The target is a tellurite resistance TerB family protein, or possibly one domain of it, from an unclassified Phenylobacterium: MSSVLSLRRPIRATGRAEQPLRRTPESGRALAAACAIVAGADGWPTDDERRQMVERLRLLADSTRLDLEHVVRAFDRFLNALIEDPETAEPVCMALIARLRSDPGQARALLQACNAVAMADGGYDEAERQAVRRICRAVGVSAEEVGVADAP

The starting design is a 94-residue minibinder: NRAEKIRKLLKRFKELIRKKAESEDDEDEDLDEEMIEVAKELLKELEENGLFDEEVEEIFKELEARVEDEDEDLFDALFKFLKELRKRLKEHEQ

Structure prediction before any mutation:
């Protein structure tokens, strides 16, 4: 039964999560892992690309609370591990991300935060979009729901 | 056949990291104990090959503290330790 009184916009429109990502060790590790997976999707990020992502991580941390220096450190370590030993690092990162599957609101918040950090002005390229789709599947969120399914 | 022992220990350590990441029970004491025991065995192998020093010891102590406290830096410490192990073992081979 659809509710005419909802006055909400359709889910198909790319909406932002209403909940911020919770400031827990679990959420911080998941964000760092997701950003690292996307950053490494097409191989070797440039030093400039990596620096810009770290700056965006710091800005996000500033708006949500302290101890996000840990998230920046984790991001650097996870990205380096993905470059150096992807067979070990990739399943670990995906497992940390998947921990948020049980809380759909936090799963959406994770993807919105990851987009804010990892997506360049022109959007994601195809390798990055595939990485985001994998993350979405791991946490049970549709890519359209978080604004990354558009590839015209 | 020390190289084979080190390879098996390293493979096991990597498996334990993955299991820790997959675990919803952050206080799985058996898993934590096995991770630390395998790490100690790897350090013993480094020591027997002259590859152990204060820097490696400090990295291990950091890992041990993170495991014990369920610290938010745990996986950072695990990958830092793993990277250091690989570096030292690569130097030993050549």
């Amino acid at each position: 039964m659809s509710s005419v009184l909802s006055l909400r916009r359709p889910i198909r429109a790319t909406g932002r999560a209403e909940q911020p990502l919770r400031r827990t060790p679990e959420s911080g590790r998941a964000l760092a892992a997701a950003c690292a997976i996307v950053a490494g999707a097409d191989g070797w990020p440039t030093d400039d690309e990596r620096r810009q992502m770290v700056e965006r991580l710091r800005l996000l941390a500033d708006s949500t609370r302290l101890d996000l220096e840990h998230v920046v450190r984790a991001f650097d370590r996870f990205l380096n591990a993905l470059i150096e030993d992807p067979e070990t690092a990739e399943p670990v990162c995906m497992a940390l991300i998947a921990r948020l599957r049980s809380d759909p609101g936090q799963a959406r918040a994770l993807l919105q935060a990851c987009n804010a950090v990892a997506m360049a002005d022109g959007g994601y390229d195809e390798a990055e979009r595939q990485a985001v789709r994998r993350i979405c599947r791991a946490v049970g969120v549709s890519a359209e729901e978080v604004g990354v399914a558009d590839a015209p | 056949n020390r190289a084979e022992k080190i390879r098996k220990l390293l493979k096991r350590f990597k498996e334990l990291i993955r299991k820790k990441a997959e675990s919803e029970d952050d206080e799985d004491e058996d898993l934590d104990e096995e991770m630390i025991e395998v790490a100690k065995e790897l350090l013993k192998e480094l020591e027997e090959n002259g590859l152990f020093d204060e820097e490696v010891e400090e990295i291990f102590k950091e890992l041990e503290a993170r495991v014990e406290d369920e610290d938010e830096d745990l996986f950072d410490a695990l990958f830092k330790f793993l990277k250091e192990l690989r570096k030292r073992l690569k130097e030993h081979e050549q």

The site is mostly helical. Target F78, A81, A89, V92 and L96 form a nonpolar patch, bordered by basic R29, R77 and R99 and acidic E84 and D85. The binder meets it chiefly with helices 1 and 4. All structures and binding outcomes here are computed predictions, and none comes from an assay.

Round 1 makes the edits A21G and D73L. Binder A21 rests against target V92 and L96, with a backbone hydrogen bond to R99, while binder D73 hydrogen-bonds to target H70 and forms a salt bridge with R73. The pair is predicted to weaken binding. G21 only grazes the target, and L73 lies against target H70 and R73 without polar bonds. Either loss could be responsible.

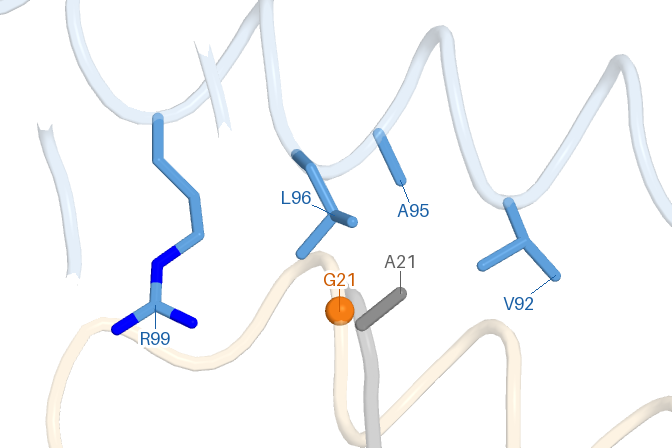
A21G near target V92, A95, L96 and R99, with the old side chain gray, the new one orange and target residues blue. Each close-up shows one of several predicted models, with close polar atoms joined by dashes; the text goes by what most predictions agree on, which may be fewer bonds.

Round 2 returns to the starting design for K14L and E72Y. Binder K14 pairs with target D85 and touches T88; binder E72 lies against target P25 and H70, near the like-charged D67. Affinity is expected to fall sharply. No reliable pose emerges, so there are no new contacts to explain why.

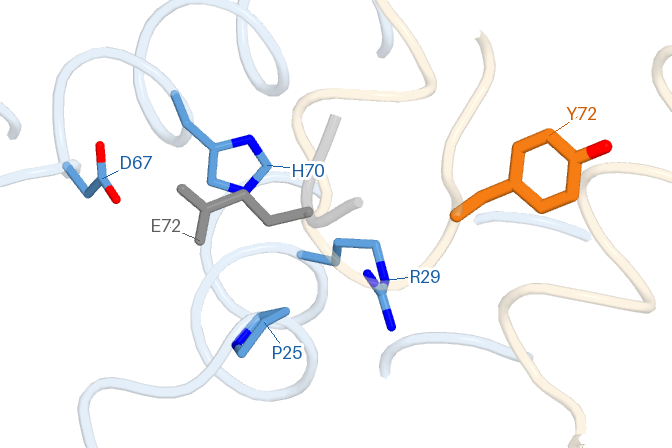
E72Y laid onto the earlier pose, near target P25, R29, D67 and H70.

Round 3 combines K14L with F75W. Besides the lysine that pairs with target D85, this replaces a ring nestled against target R29, F78, V92 and L96. The edits are predicted to weaken binding greatly. W75 reaches the same neighbors, while L14 keeps target T88 but cannot form the salt bridge. The missing charge or the bulkier ring may be the cost.

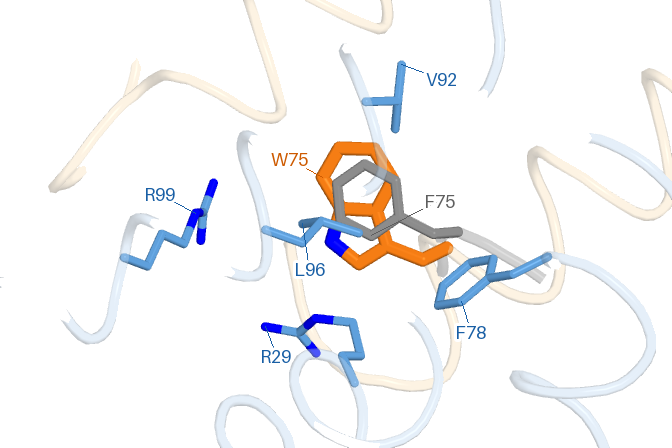
F75W among target R29, F78, V92, L96 and R99.

Round 4 tries K14E and F79M. Binder K14 faces target D85, and binder F79 covers target F78, A81, A89 and V92. A large reduction in affinity is expected, and the complex cannot be modelled with confidence. Glutamate could repel target D85, and flexible methionine may fill the patch less well than a ring.

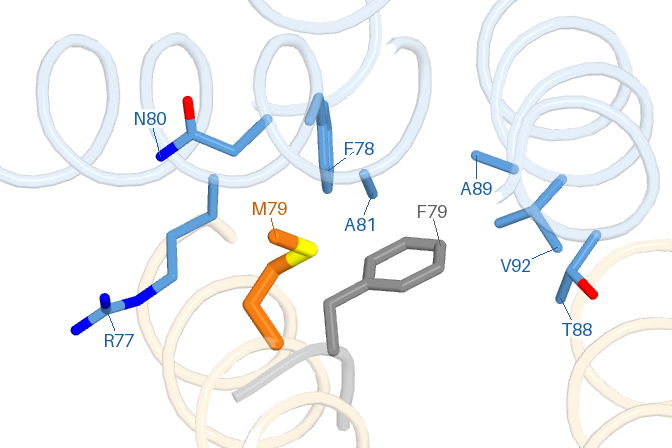
F79M laid onto the earlier pose, near target F78, A81, A89 and V92.

Round 5 brings F79T and L82Q, replacing that same ring and a leucine that just brushes target T88. Predicted binding is much weaker, again without a dependable pose. Threonine is plausibly too short to cover the patch, though glutamine's share is unknown.

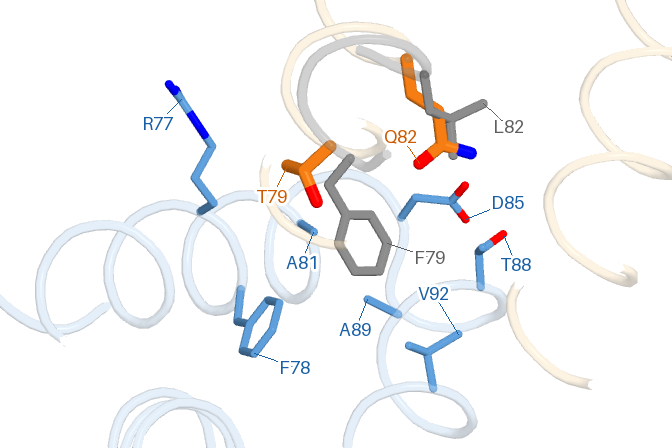
F79T and L82Q laid onto the earlier pose, near target F78, A81, T88 and V92.

Round 6 tests K20L and F75L. Binder K20 makes a backbone hydrogen bond to target R99, and F75 sits between target R29, F78, V92 and L96. The change is expected to reduce affinity. L20 scarcely reaches target R99, L75 retains only L96, and binder D73 stops packing against target H70. Leucine seems to leave part of the ring's space empty.

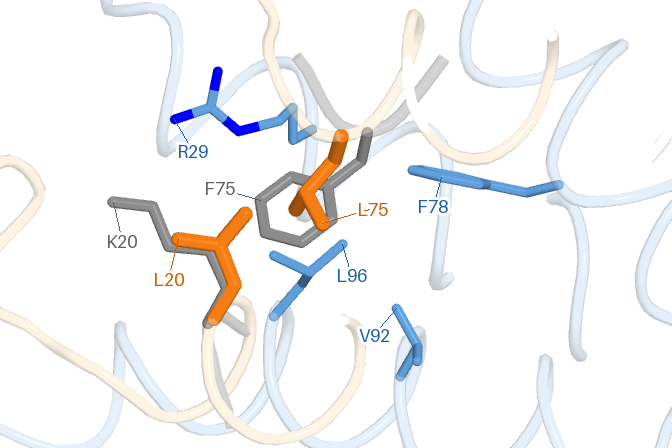
F75L and K20L, with target R29, F78, V92 and L96.

Round 7 applies F75I and F79Y to the two rings that share target F78 and V92. Together they are predicted to weaken binding severely, and the pose is uncertain. Branched isoleucine may fit poorly where a flat ring lay, but this pair cannot separate its effect from the tyrosine's.

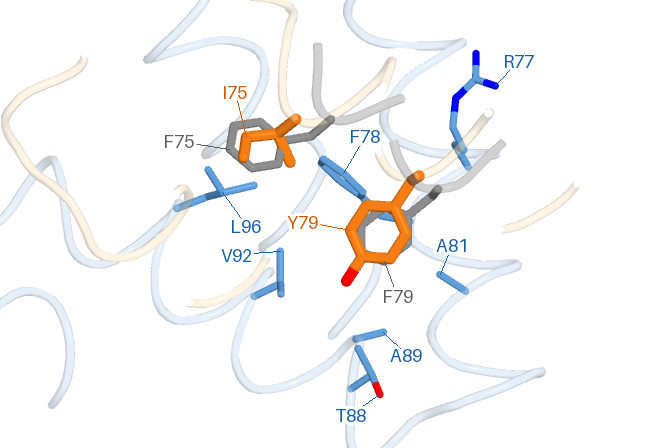
F79Y and F75I near target F78, A81, A89, V92 and L96.

Round 8 introduces E72L and F79L, replacing the glutamate beside target P25 and H70 and the ring over F78, A81, A89 and V92. Expected affinity drops steeply. L72 spreads onto target G28, R29 and V71, but L79 holds only F78 and A81, and binder I17 and F75 both lose target V92. New contact at the edge apparently fails to repay a looser center.

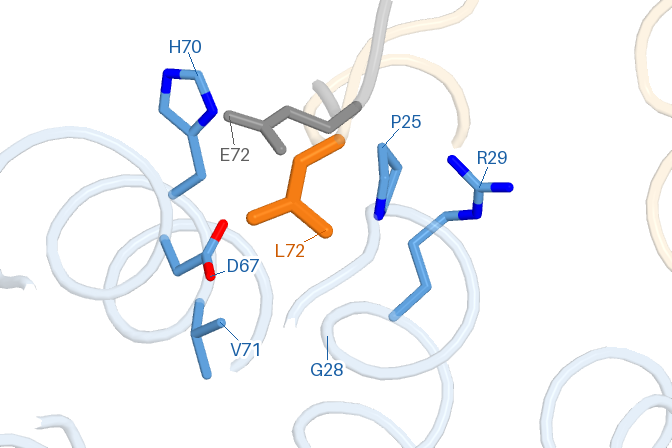
E72L among target P25, G28, R29, D67, H70 and V71.

Round 9 makes D26G and K80E. Binder D26 forms a salt bridge with target R99, while binder K80 lies against the like-charged target R77. Predicted binding is essentially unchanged, so the starting design remains the running best. E80 now pairs with target R77, but binder D76 switches from that arginine to target R73. G26 makes no lasting contact, and binder D25 takes up target R99 and R29. The salt bridges seem mostly to trade places.

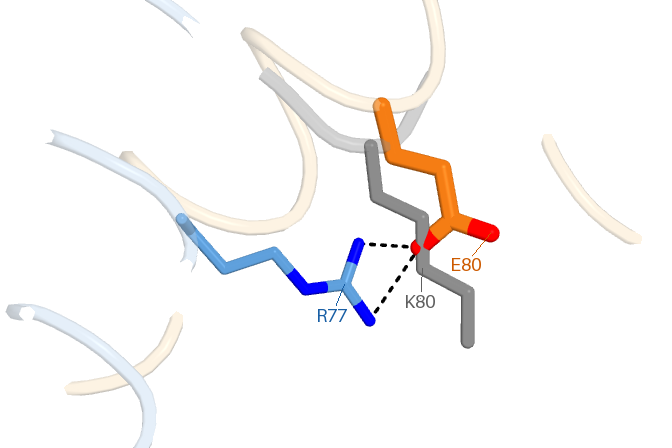
K80E beside target R77.

Round 10 joins R18K to F75L. Binder R18 leans on target P91, and F75 on target R29, F78, V92 and L96. The result is predicted to weaken binding substantially. K18 moves to target T88, L75 again keeps only L96, and binder I17 and D73 lose their packing on target V92 and H70. Since the drop exceeds that of round 6, R18K may add a penalty of its own.

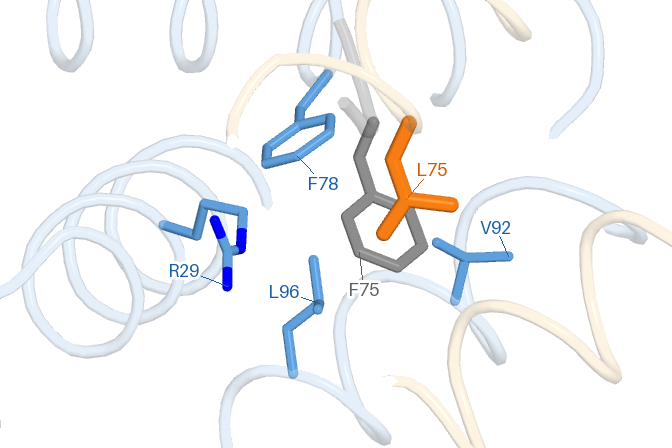
F75L near target R29, F78, V92 and L96.

Round 11 combines A21G and F79Y. Binder A21 touches target V92, L96 and R99, and F79 covers target F78, A81, A89 and V92. The pair is expected to enhance affinity, and both edits enter the running best.

The pose shifts. Y79 hydrogen-bonds to target E84 and the backbone of A81, and lies against A81, D85, T88 and A89. G21 makes a backbone-to-backbone hydrogen bond with target R99. Binder E70 gains bonds to target R29 and R99, while binder K14 leaves target D85 and T88, so its salt bridge is dispensable in this pose. Tyrosine probably suits the boundary between nonpolar and acidic surface, and glycine may allow a closer approach. Each edit appeared earlier in a disfavored pair, which shows why a paired result cannot settle one substitution's worth.

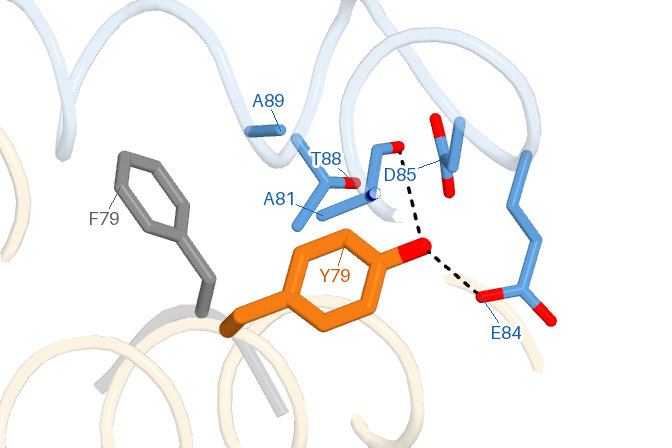
F79Y with target A81, E84, D85, T88 and A89, the old binder laid onto the new pose.

Round 12 adds S23D and E72W to this running best. Binder S23 makes a backbone hydrogen bond to target R99. Binder E72 now lies against target R29, A74, R77 and F78 and hydrogen-bonds to H70. The edits are expected to reduce affinity considerably. D23 preserves its bond, whereas W72 keeps only target R77 and F78. That points to the tryptophan, a bulky neutral group where an acid sat between arginines.

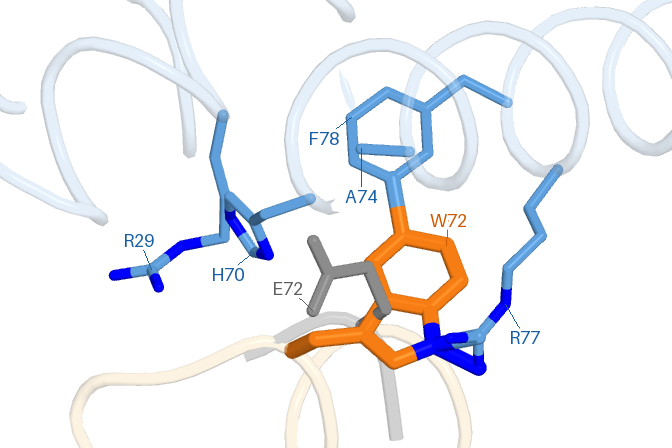
E72W among target R29, H70, A74, R77 and F78.

Round 13 tries E70G and R86K. Binder E70, though near the acidic target E26, has a backbone hydrogen bond to R29 and a salt bridge with R99. Binder R86 pairs with target D85 and E87 and hydrogen-bonds to T88. Binding is predicted to weaken. G70 has no stable contact, K86 loses target E87, and binder E72 slips off target R77 and F78. Glycine may loosen the loop that positions E72.

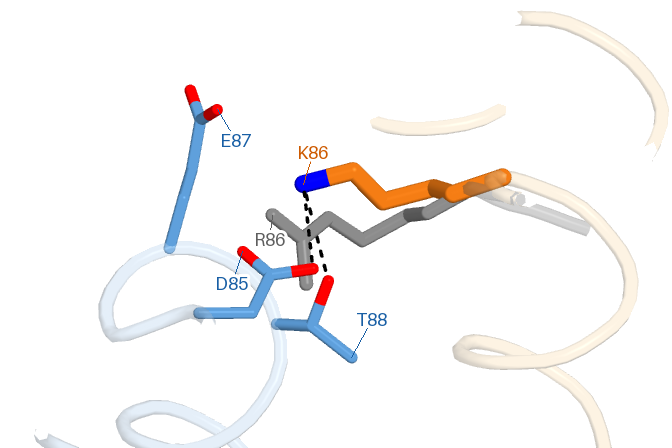
R86K near target D85, E87 and T88, the old binder laid onto the new pose.

Round 14 makes D28L and R86K. Binder D28 only skims target R99, while R86 engages target D85, E87 and T88. This combination is predicted to strengthen binding, and both edits are carried forward. L28 remains marginal and K86 keeps all of arginine's partners, so the contacts do not explain the gain. Lysine is evidently tolerated here, which makes E70G the likelier cause of the loss in round 13.

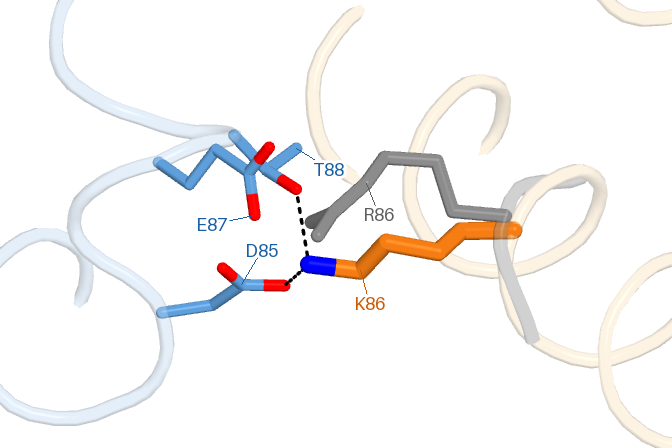
R86K with target D85, E87 and T88.

Round 15 tests S23A and D25E. Both binder residues meet target R99, S23 through a backbone hydrogen bond and D25 through a salt bridge. Expected affinity stays about level, and the running best stands. Both bonds persist, and binder E72 adds packing against target H70. The backbone bond appears not to need serine, and either acid can reach the flexible arginine.

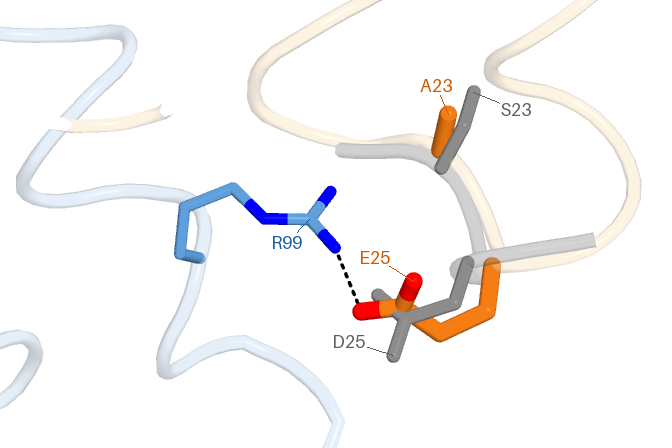
S23A and D25E beside target R99.

Round 16 applies E22R and E72F. Binder E22 rests on target R101, and E72 contacts target R29, H70, A74, R77 and F78. Far weaker binding is predicted. R22 hardly touches target A98 and R101, F72 retains only F78, and binder K86 loses its hydrogen bond to target T88. Charge repulsion at position 22 and lost polar bonding at 72 could both contribute.

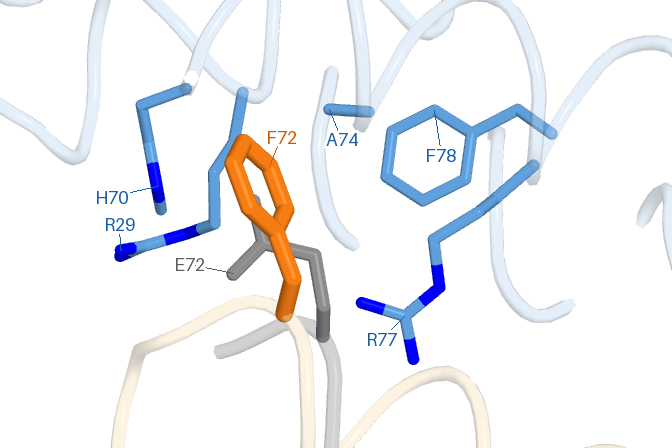
E72F among target R29, H70, A74, R77 and F78.

The overall best is the round 14 design, which carries A21G, D28L, F79Y and R86K. Its interface is modelled with confidence, and it is predicted to bind far more strongly than the start: NRAEKIRKLLKRFKELIRKKGESEDDELEDLDEEMIEVAKELLKELEENGLFDEEVEEIFKELEARVEDEDEDLFDALYKFLKELKKRLKEHEQ

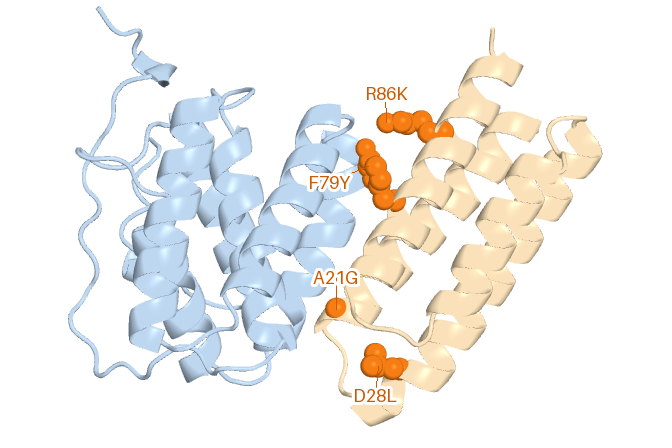
The final complex, with the target pale blue, the binder pale orange and side chains that differ from the start as orange spheres.

For this target, the predictions favor an aromatic center with charged edges. Binder F75 covers target F78, A81, V92 and C93, supported by binder L78 and L82. At position 79, tyrosine alongside G21 supplies both packing and hydrogen bonds to target A81 and E84. Every pair that put a nonaromatic residue at 75 or 79, or tryptophan at 75, is predicted to weaken binding.

Toward the target's basic edge, the predictions favor acids: binder E72 between target R29 and R77, D73 and D76 against R77, and aspartate or glutamate at 25 against R99, which also bonds to the binder's backbone around positions 20 to 23. Toward target E84, D85 and E87, they favor positive side chains such as binder K83 and K86. They discourage glycine at binder position 70 and large nonpolar or aromatic groups at 72. Because every edit was tested with a partner, these preferences remain inferences.